Engineer: What surface does this antibody Fv cover on its target, an N-acetyltransferase from Planococcaceae?

Target: MDLIHKPVITGQNLTLRPFKEDDLQAIKISLQDQEVIRLTGSSGEFDEEKVNQWYLTRNSQADRIDLAIVDHETQSVVGEVVVNELDFSSNSMNFRILIGQKGRNKGLGTEALSLITKYLFEEIKLDKITLSVFLFNPRALHLYKKAGFTEEYIERTELNHGEFADEVFMSLSIEQWKQSH

Starting design: VH: DVQLQESGPSLVKPSQTLSLTCSVTGDSFKYRSWSWIRKFPGNRLEYMGYVSYTGNAYYNPSLKSRISITRDTSKNQYYLDLNSVTTEDTATYYCANYLLDYWGQGTLVTVSA VL: DIVLTQSPATLSVTPGNSVSLSCRASQSIESDLHWYQQKSHESPRLLIKYARRSASGIPSRFRGRGRGTRFRLSINSVETEDFGMYFCQQRLFVPRTFGGGTKLEIK

The predicted pose of the binder on its target:
């Protein structure tokens, strides 16, 4: 299991690669969109040094993999893949995929999911991959079900603004994955 | 089942180098990453750093100028060297795996003249 | 550095009663919060990983919860073997940091 050597995974329409300093502007734009929605009227700015340190220190972590999603058409970062929560006892990791507005409706989420699951099962040799998704996100839930993920349980989770939402926890075993590949 | 055992001196004089060895059994030593942690009098824990399965080491910035963590895969051992110690380095030193699931028994190292 | 503030510093409890220990992070650490128990003259023992997942062999009376900056460890029906120190720990930010600990003692 090699988690320190961060991969470059080239697909047909996107590349998954480690974050680099030049990505900061694309990341800042994405965070500002979400920040404006949440903070309404805030004139505060991101501490660019802390944000840059955060993303670049991801490349040195031995228990996670964080990759930018680079769209081949625009040559720009349109999202990220995070693989975390390493668990030796179940030989499993959790992941999430985020696609920003510029990358949506191009099939990039489906391709990123296919690329990362193949890498985790074949190269990292995990026995199981987990994720969670909110019930209010039916597109992502449909994507994961279509990819073979099965629901494990649902929990009510507090969001950042004190609201609650149902969070669906899902998994995909290597045996289930091999049946479709 | 993973077992870790610290060894080394229990007394070190100020300005000297504190050197400890961790012996690991029951796991694939070469393909894992290994940590050092210390606990000061008064129950404060400090993560010191680790050596990765690639042989590269990563340190707590507060110790960066004084610390070295190395390994020997032929002996299933990894090492802590802490330079220029003072009485403030008196602590119980633990080796552990990267995720801190498995810990050694700990070894008390006292720094005094 | 991420500061983890544990409260209370000392918690006195009669065996059989339930307790809740608090750990607060100085900024969001997502779910990257781990709980350890340390009894006198022993090394730390992992209880809960990633905020809510029980470590192997841990009794079900130990339960973790939380996300972001606020985390709790619950011990239902405390047993005499549960007395000792409890530490929270984060691994998301460099350097990894521990909380100052909560001492659980017999009332």
């Amino acid at each position: 299991m090699d988690l320190i050597h961060k991969p470059v995974i080239t697909g047909q329409n996107l590349t998954l690669r480690p974050f680099k300093e030049d990505d900061l502007q694309a990341i800042k734009i994405s965070l500002q969109d979400q920040e404006v929605i949440r903070l309404t009227g805030s004139s505060g700015e991101f501490d660019e040094e802390k944000v840059n340190q955060w993303y670049l220190t991801r490349n040195s972590q031995a228990d996670r993999i964080d990759l930018a999603i680079v769209d081949h058409e625009t040559q720009s970062v349109v999202g990220e893949v995070v693989v975390n929560e390493l668990d030796f006892s179940s030989n499993s990791m959790n992941f999430r995929i985020l696609i920003g507005q510029k990358g949506r409706n191009k099939g990039l989420g489906t391709e990123a999911l296919s690329l990362i699951t193949k890498y985790l099962f074949e190269e990292i040799k995990l026995d199981k991959i987990t994720l969670s998704v909110f019930l209010f996100n039916p597109r992502a839930l449909h994507l994961y079900k279509k990819a073979g993920f099965t629901e494990e349980y649902i929990e009510r989770t507090e969001l950042n603004h004190g609201e609650f939402a149902d969070e669906v926890f899902m998994s995909l075993s290597i045996e289930q994955w091999k049946q479709s590949h | 089942d993973v077992q870790l055992q610290e060894s080394g001196p229990s007394l070190v004089k100020p300005s000297q180098t504190l050197s400890l060895t961790c012996s690991v059994t029951g796991d694939s030593f070469k393909y894992r990453s290994w940590s050092w942690i210390r606990k000061f009098p008064g129950n404060r824990l400090e993560y010191m750093g680790y050596v990765s399965y690639t042989g590269n080491a990563y340190y707590n910035p507060s110790l960066k100028s004084r610390i070295s963590i190395t390994r020997d895969t032929s002996k299933n051992q990894y090492y802590l060297d802490l330079n220029s110690v003072t009485t403030e380095d008196t602590a119980t030193y633990y080796c552990a795996n990267y995720l801190l699931d498995y810990w050694g028994q700990g070894t008390l190292v006292t720094v005094s003249a | 550095d991420i500061v983890l503030t544990q409260s209370p510093a000392t918690l006195s409890v009669t065996p059989g009663n339930s307790v809740s220990l608090s750990c607060r992070a100085s900024q969001s650490i997502e779910s990257d919060l781990h709980w350890y128990q340390q009894k006198s003259h022993e090394s730390p023992r992992l209880l809960i990983k990633y905020a809510r997942r029980s470590a192997s062999g841990i009794p079900s009376r130990f339960r973790g919860r939380g996300r972001g900056t606020r985390f709790r460890l619950s011990i239902n029906s405390v047993e005499t073997e549960d007395f000792g120190m409890y530490f929270c720990q984060q691994r998301l930010f460099v350097p990894r940091t521990f909380g100052g600990g909560t001492k659980l003692e017999i009332k």

Analyst: It spans the N-terminus, a helix carrying W54, the loop from Q61 to R64, an acidic and hydrophobic stretch from E85 to F88, and strands bearing E167 and F169. Target residues have no prefix, H: and L: mark the heavy and light chains, and numbering is sequential along each. Every structure and binding effect here is a model's prediction, not an experimental finding.

Engineer: H:Y98 in CDR-H3 lies against A62 and D63, hydrogen bonding to the former's backbone and to the latter. Does H:Y98N bind more tightly than the start?

Analyst: No, predicted binding is weaker, and no reliable pose emerges. Asparagine is probably too short to replace the ring and its hydroxyl.

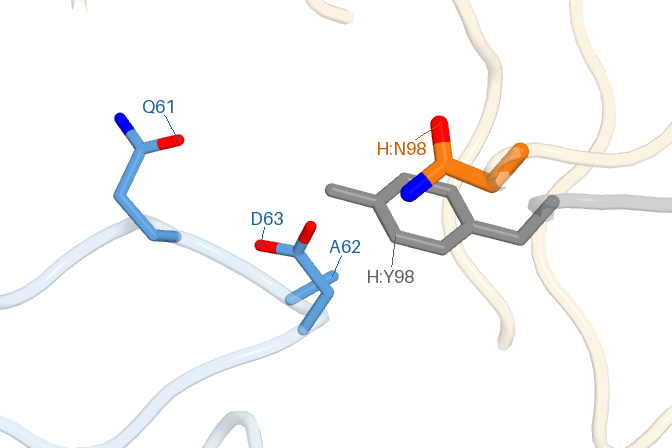
H:Y98N beside Q61, A62 and D63, with the old side chain gray, the new one orange and target residues blue. Here and below, any dashes link polar atoms that lie close in one sampled model; the text follows the consensus of the predictions, so the two can differ.

Engineer: H:Y58 rests on I4 and S60, while L:Y50 covers E85 and L86 and bonds to the L86 backbone. Is H:Y58R + L:Y50W bad news?

Analyst: Yes, predicted binding suffers badly. The model cannot place this variant confidently, and either tyrosine's loss could be responsible.

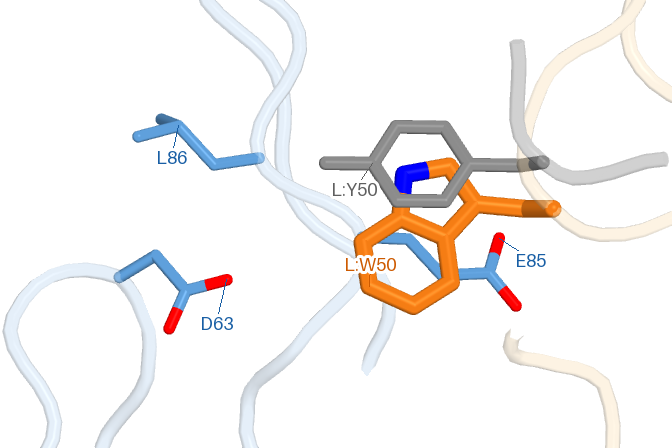
L:Y50W with D63, E85 and L86.

Engineer: L:L92 in CDR-L3 touches W54, and its backbone bonds to R58. Does L:Y50R + L:L92K, also replacing that tyrosine on E85 and L86, make a better binder?

Analyst: No, a far worse one by prediction, with no dependable pose. Lysine near R58 and R64 may be repelled, but the tyrosine's removal confounds that reading.

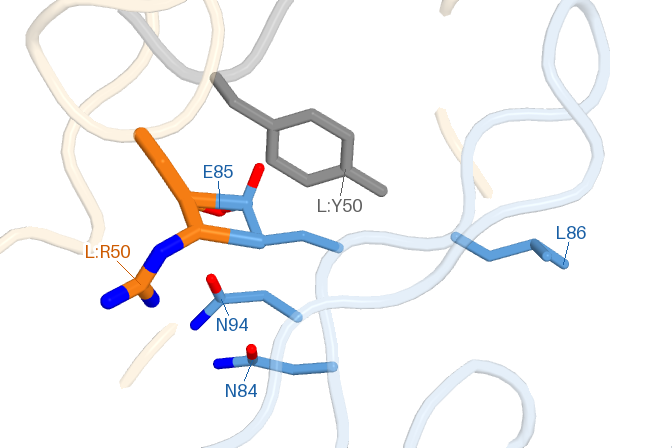
L:Y50R with N84, E85, L86 and N94.

Engineer: If the binder carried only L:L92D, replacing that leucine on W54, would binding get stronger?

Analyst: Yes, it is predicted to get much stronger. The aspartate forms a salt bridge with R64 and hydrogen bonds to W54, keeping the backbone bond to R58. Nearby, L:F93 gains K50 and L:V94 gains T57. A negative charge seems to suit this arginine-lined spot. This becomes the working design.

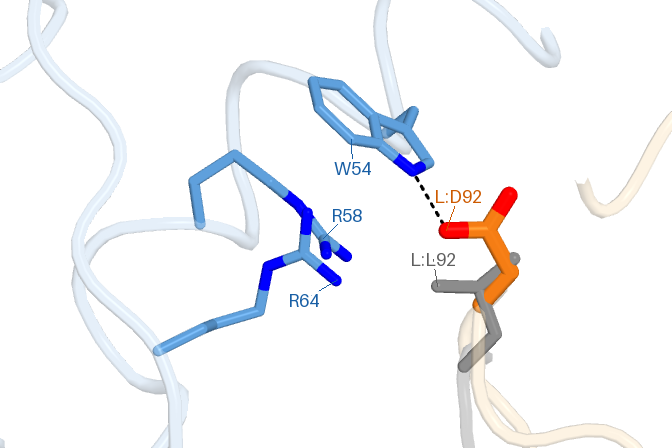
L:L92D with W54, R58 and R64.

Engineer: L:F93 now sits against K50 and W54. Does L:F93M bind more tightly than the working design?

Analyst: No, computed binding is weaker. Methionine keeps W54 but trades K50 for Q53, and L:R67 loses T157. A flat ring may fit this helix face better in this design.

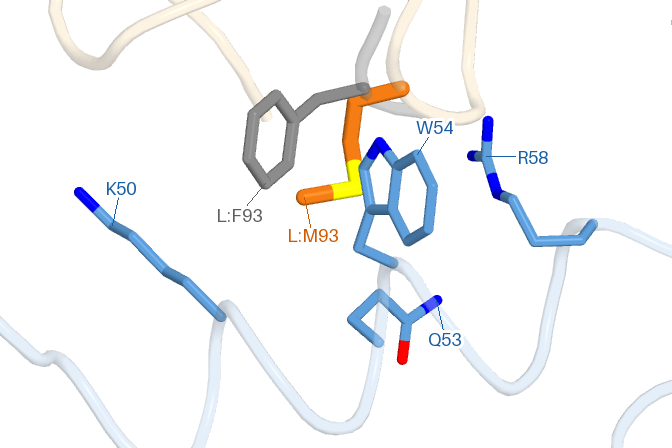
L:F93M with K50, Q53, W54 and R58.

Engineer: L:S31 in CDR-L1 only grazes E85, and L:D92 holds W54, R58 and R64. Is L:S31I + L:D92H bad news?

Analyst: Yes, modelled binding drops steeply, and the pose is uncertain. Losing the charge that pairs with R64 is a plausible cause, though the isoleucine may contribute.

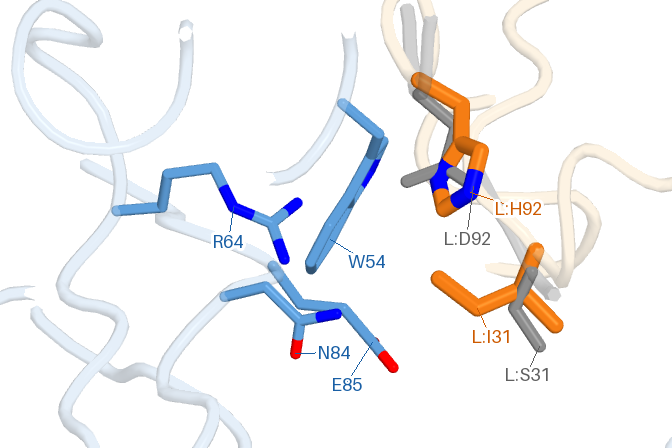
L:S31I + L:D92H with W54, R64, N84 and E85.

Engineer: H:Y31 in CDR-H1 has no steady contact, and L:F93 meets K50 and W54. Does H:Y31K + L:F93M make a better binder?

Analyst: No, a worse one in the prediction. The lysine just brushes D2, methionine again swaps K50 for Q53, and H:Y98 loses its bond to D63. Since L:F93M also falls short alone, it is the likelier cause.

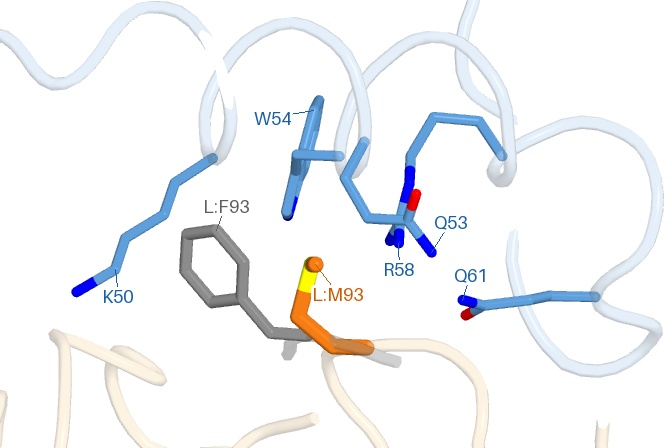
L:F93M with K50, Q53, W54, R58 and Q61.

Engineer: Framework residue L:K49 pairs with D87, while L:R52 in CDR-L2 pairs with E155 and leans on F169. Would L:K49Y + L:R52E strengthen binding?

Analyst: No, it is expected to weaken sharply, with no trustworthy pose. Two salt bridge partners disappear and a glutamate lands in an acidic region, which probably accounts for it, although their shares are unknown.

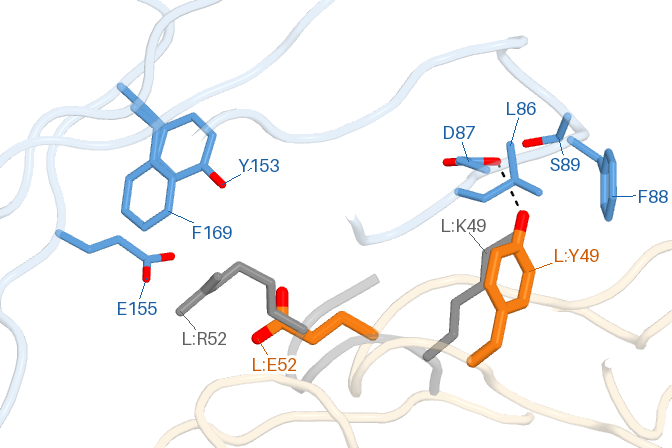
L:K49Y + L:R52E with L86, D87, F88, S89, Y153, E155 and F169.

Engineer: Take H:Y31, with no lasting contact, and L:S31, at the edge of E85. Does H:Y31K + L:S31R bind more tightly?

Analyst: Yes, it is predicted to bind more tightly. L:R31 lies on F169 and takes over the E167 salt bridge from L:R67, while L:R52 gains a bond to Y153. H:K31 hardly reaches D2. The contacts point to the arginine, whose long, charged side chain suits an aromatic and acidic patch, but it is not tested alone. Both mutations join the working design.

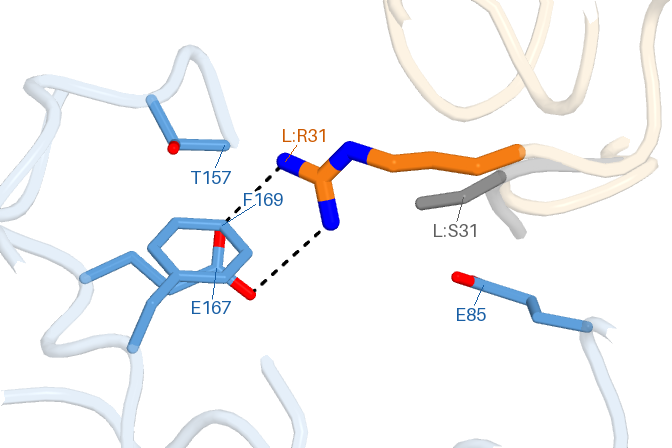
L:S31R with E85, T157, E167 and F169.

Engineer: H:Y98 still bonds to and covers A62 and D63. Is H:Y98R bad news?

Analyst: Yes, predicted binding suffers greatly. Arginine pairs with D63 and bonds to Q61, but the binder shifts, breaking the heavy chain's contacts from H:S33 to D2, H:Y50 to S60 and H:Y58 to I4. Matching the charge apparently cannot substitute for the ring's fit.

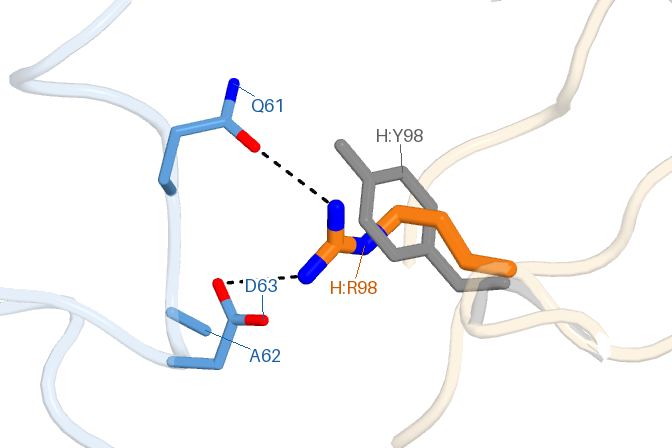
H:Y98R with Q61, A62 and D63, the old binder overlaid on the new pose.

Engineer: H:Y98N + L:Y50I replaces both the tyrosine on A62 and D63 and the one on E85 and L86. Does it make a better binder?

Analyst: No, a much worse one as modelled. Asparagine scarcely meets A62 and D63, and isoleucine keeps E85 but loses L86, backbone bond included. Both side chains probably lack the reach to replace tyrosine.

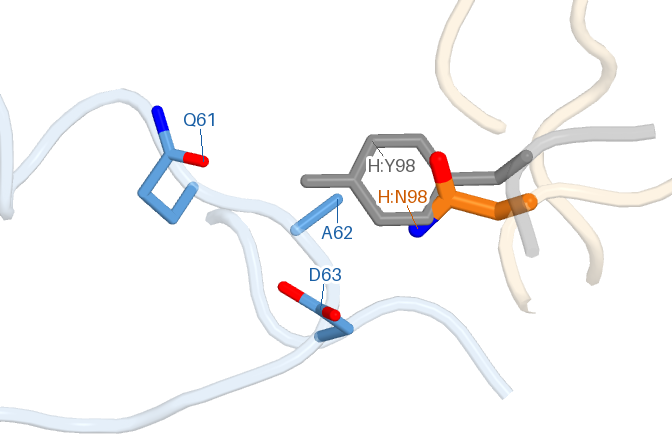
H:Y98N with Q61, A62 and D63.

Engineer: H:Y53 in CDR-H2 covers D2 and I4, bonds to the target's H5, and holds D2 through its backbone. L:D32 pairs with R64. Would H:Y53S + L:D32L strengthen binding?

Analyst: Yes, it is predicted to get stronger. Serine bonds to D2 through both side chain and backbone, H:K31 gains a backbone bond to D2, and H:S52 meets I4. The smaller residue may let the target's N-terminus settle closer. L:L32 gives up the salt bridge and only skims R64, N84 and E85, so its contacts explain little. Neither mutation is isolated, and both enter the working design.

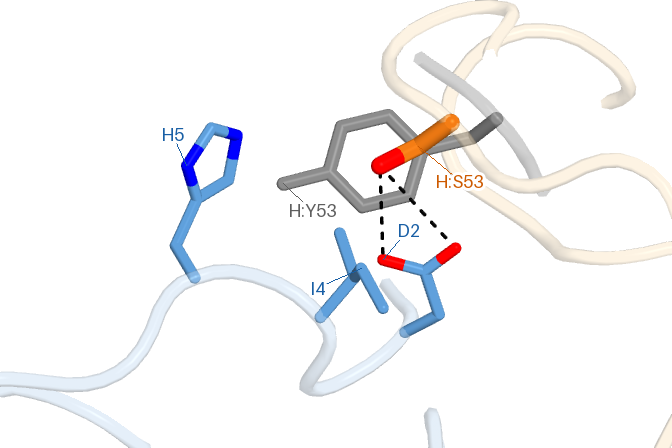
H:Y53S with D2, I4 and H5.

Engineer: H:R32 rests on F88, and L:F93 on K50 and W54. Does H:R32W + L:F93W bind more tightly?

Analyst: No, predicted binding is essentially unchanged, so the working design stays. H:W32 keeps F88 and adds M1, while L:W93 keeps the same partners. Larger rings seem tolerated without net benefit.

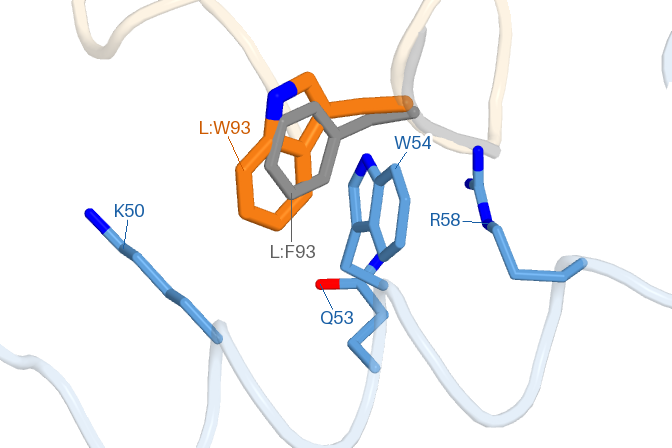
L:F93W with K50, Q53, W54 and R58.

Engineer: H:L100 in CDR-H3 makes no steady contact, and L:F93 still meets K50 and W54. Is H:L100E + L:F93M bad news?

Analyst: No, the prediction is neutral, and neither is kept. Glutamate finds no partner, and methionine again contacts Q53 and W54. Its earlier cost may depend on the surrounding design or be offset here; the contacts do not say which.

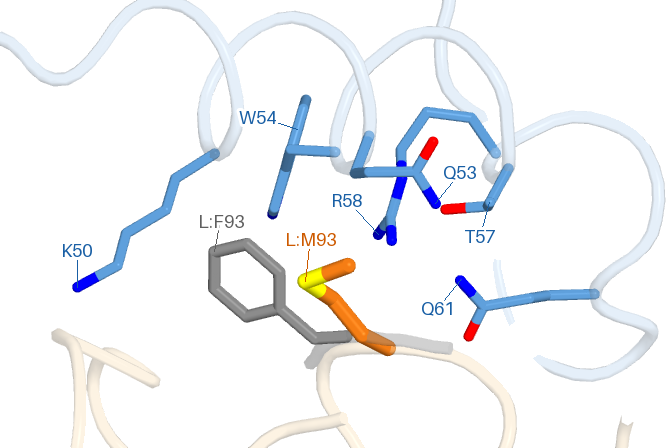
L:F93M with K50, Q53, W54, T57, R58 and Q61.

Engineer: H:K31 touches M1 and bonds backbone to backbone with D2, while L:E30 pairs with the target's R96. Does H:K31N + L:E30W make a better binder?

Analyst: No, it is computed to be no different. Asparagine keeps both contacts, suggesting lysine's charge matters little. Tryptophan lies against R96, perhaps compensating for the lost salt bridge, and L:R67 regains E167. Neither is carried forward.

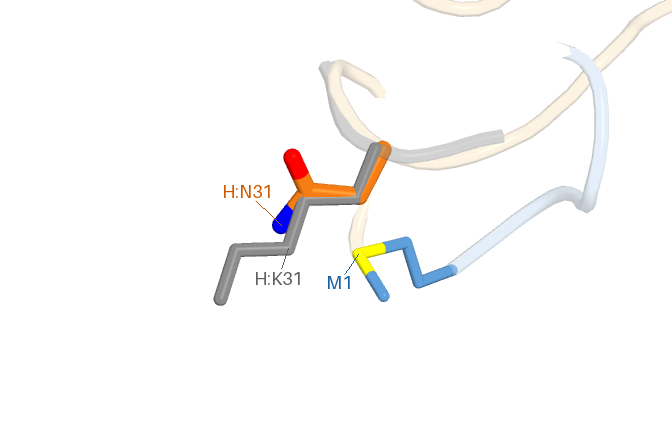
H:K31N with M1.

Engineer: Which design is best overall?

Analyst: The one carrying H:Y31K + H:Y53S + L:S31R + L:D32L + L:L92D. Its predicted binding is far better than the start's, and its interface is modelled with confidence.

Final design: VH: DVQLQESGPSLVKPSQTLSLTCSVTGDSFKKRSWSWIRKFPGNRLEYMGYVSSTGNAYYNPSLKSRISITRDTSKNQYYLDLNSVTTEDTATYYCANYLLDYWGQGTLVTVSA VL: DIVLTQSPATLSVTPGNSVSLSCRASQSIERLLHWYQQKSHESPRLLIKYARRSASGIPSRFRGRGRGTRFRLSINSVETEDFGMYFCQQRDFVPRTFGGGTKLEIK

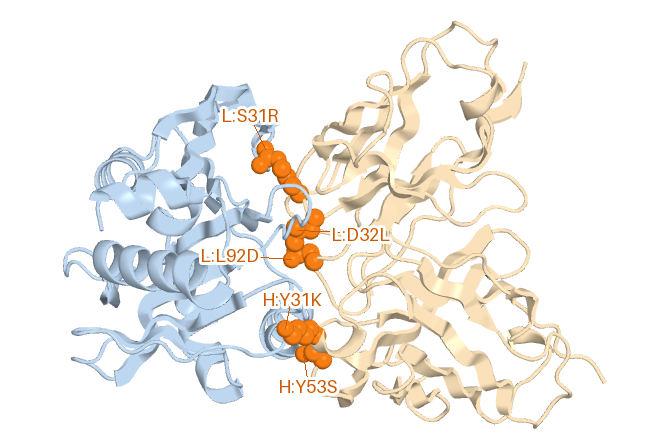
The whole final complex, with the target pale blue, the binder pale orange and side chains changed from the start as orange spheres.

Engineer: What does this target want from a binder?

Analyst: The predictions favor aspartate at L:92 against W54, R58 and R64, the clearest single gain, and tyrosine at H:98 over A62 and D63. With less certainty, because the mutations come in pairs, they favor tyrosine at L:50 on E85 and L86, positive side chains at L:31, L:49 and L:52 facing E167, D87 and E155, and a small polar residue at H:53 beside D2. An aromatic ring is the safer choice at L:93 against W54.

They argue against replacing H:Y98, even with a charge complementary to D63. Variants that replace L:Y50, put lysine or histidine at L:92, or remove the positive charges at L:49 and L:52 all fare badly in the predictions, so those are changes to avoid.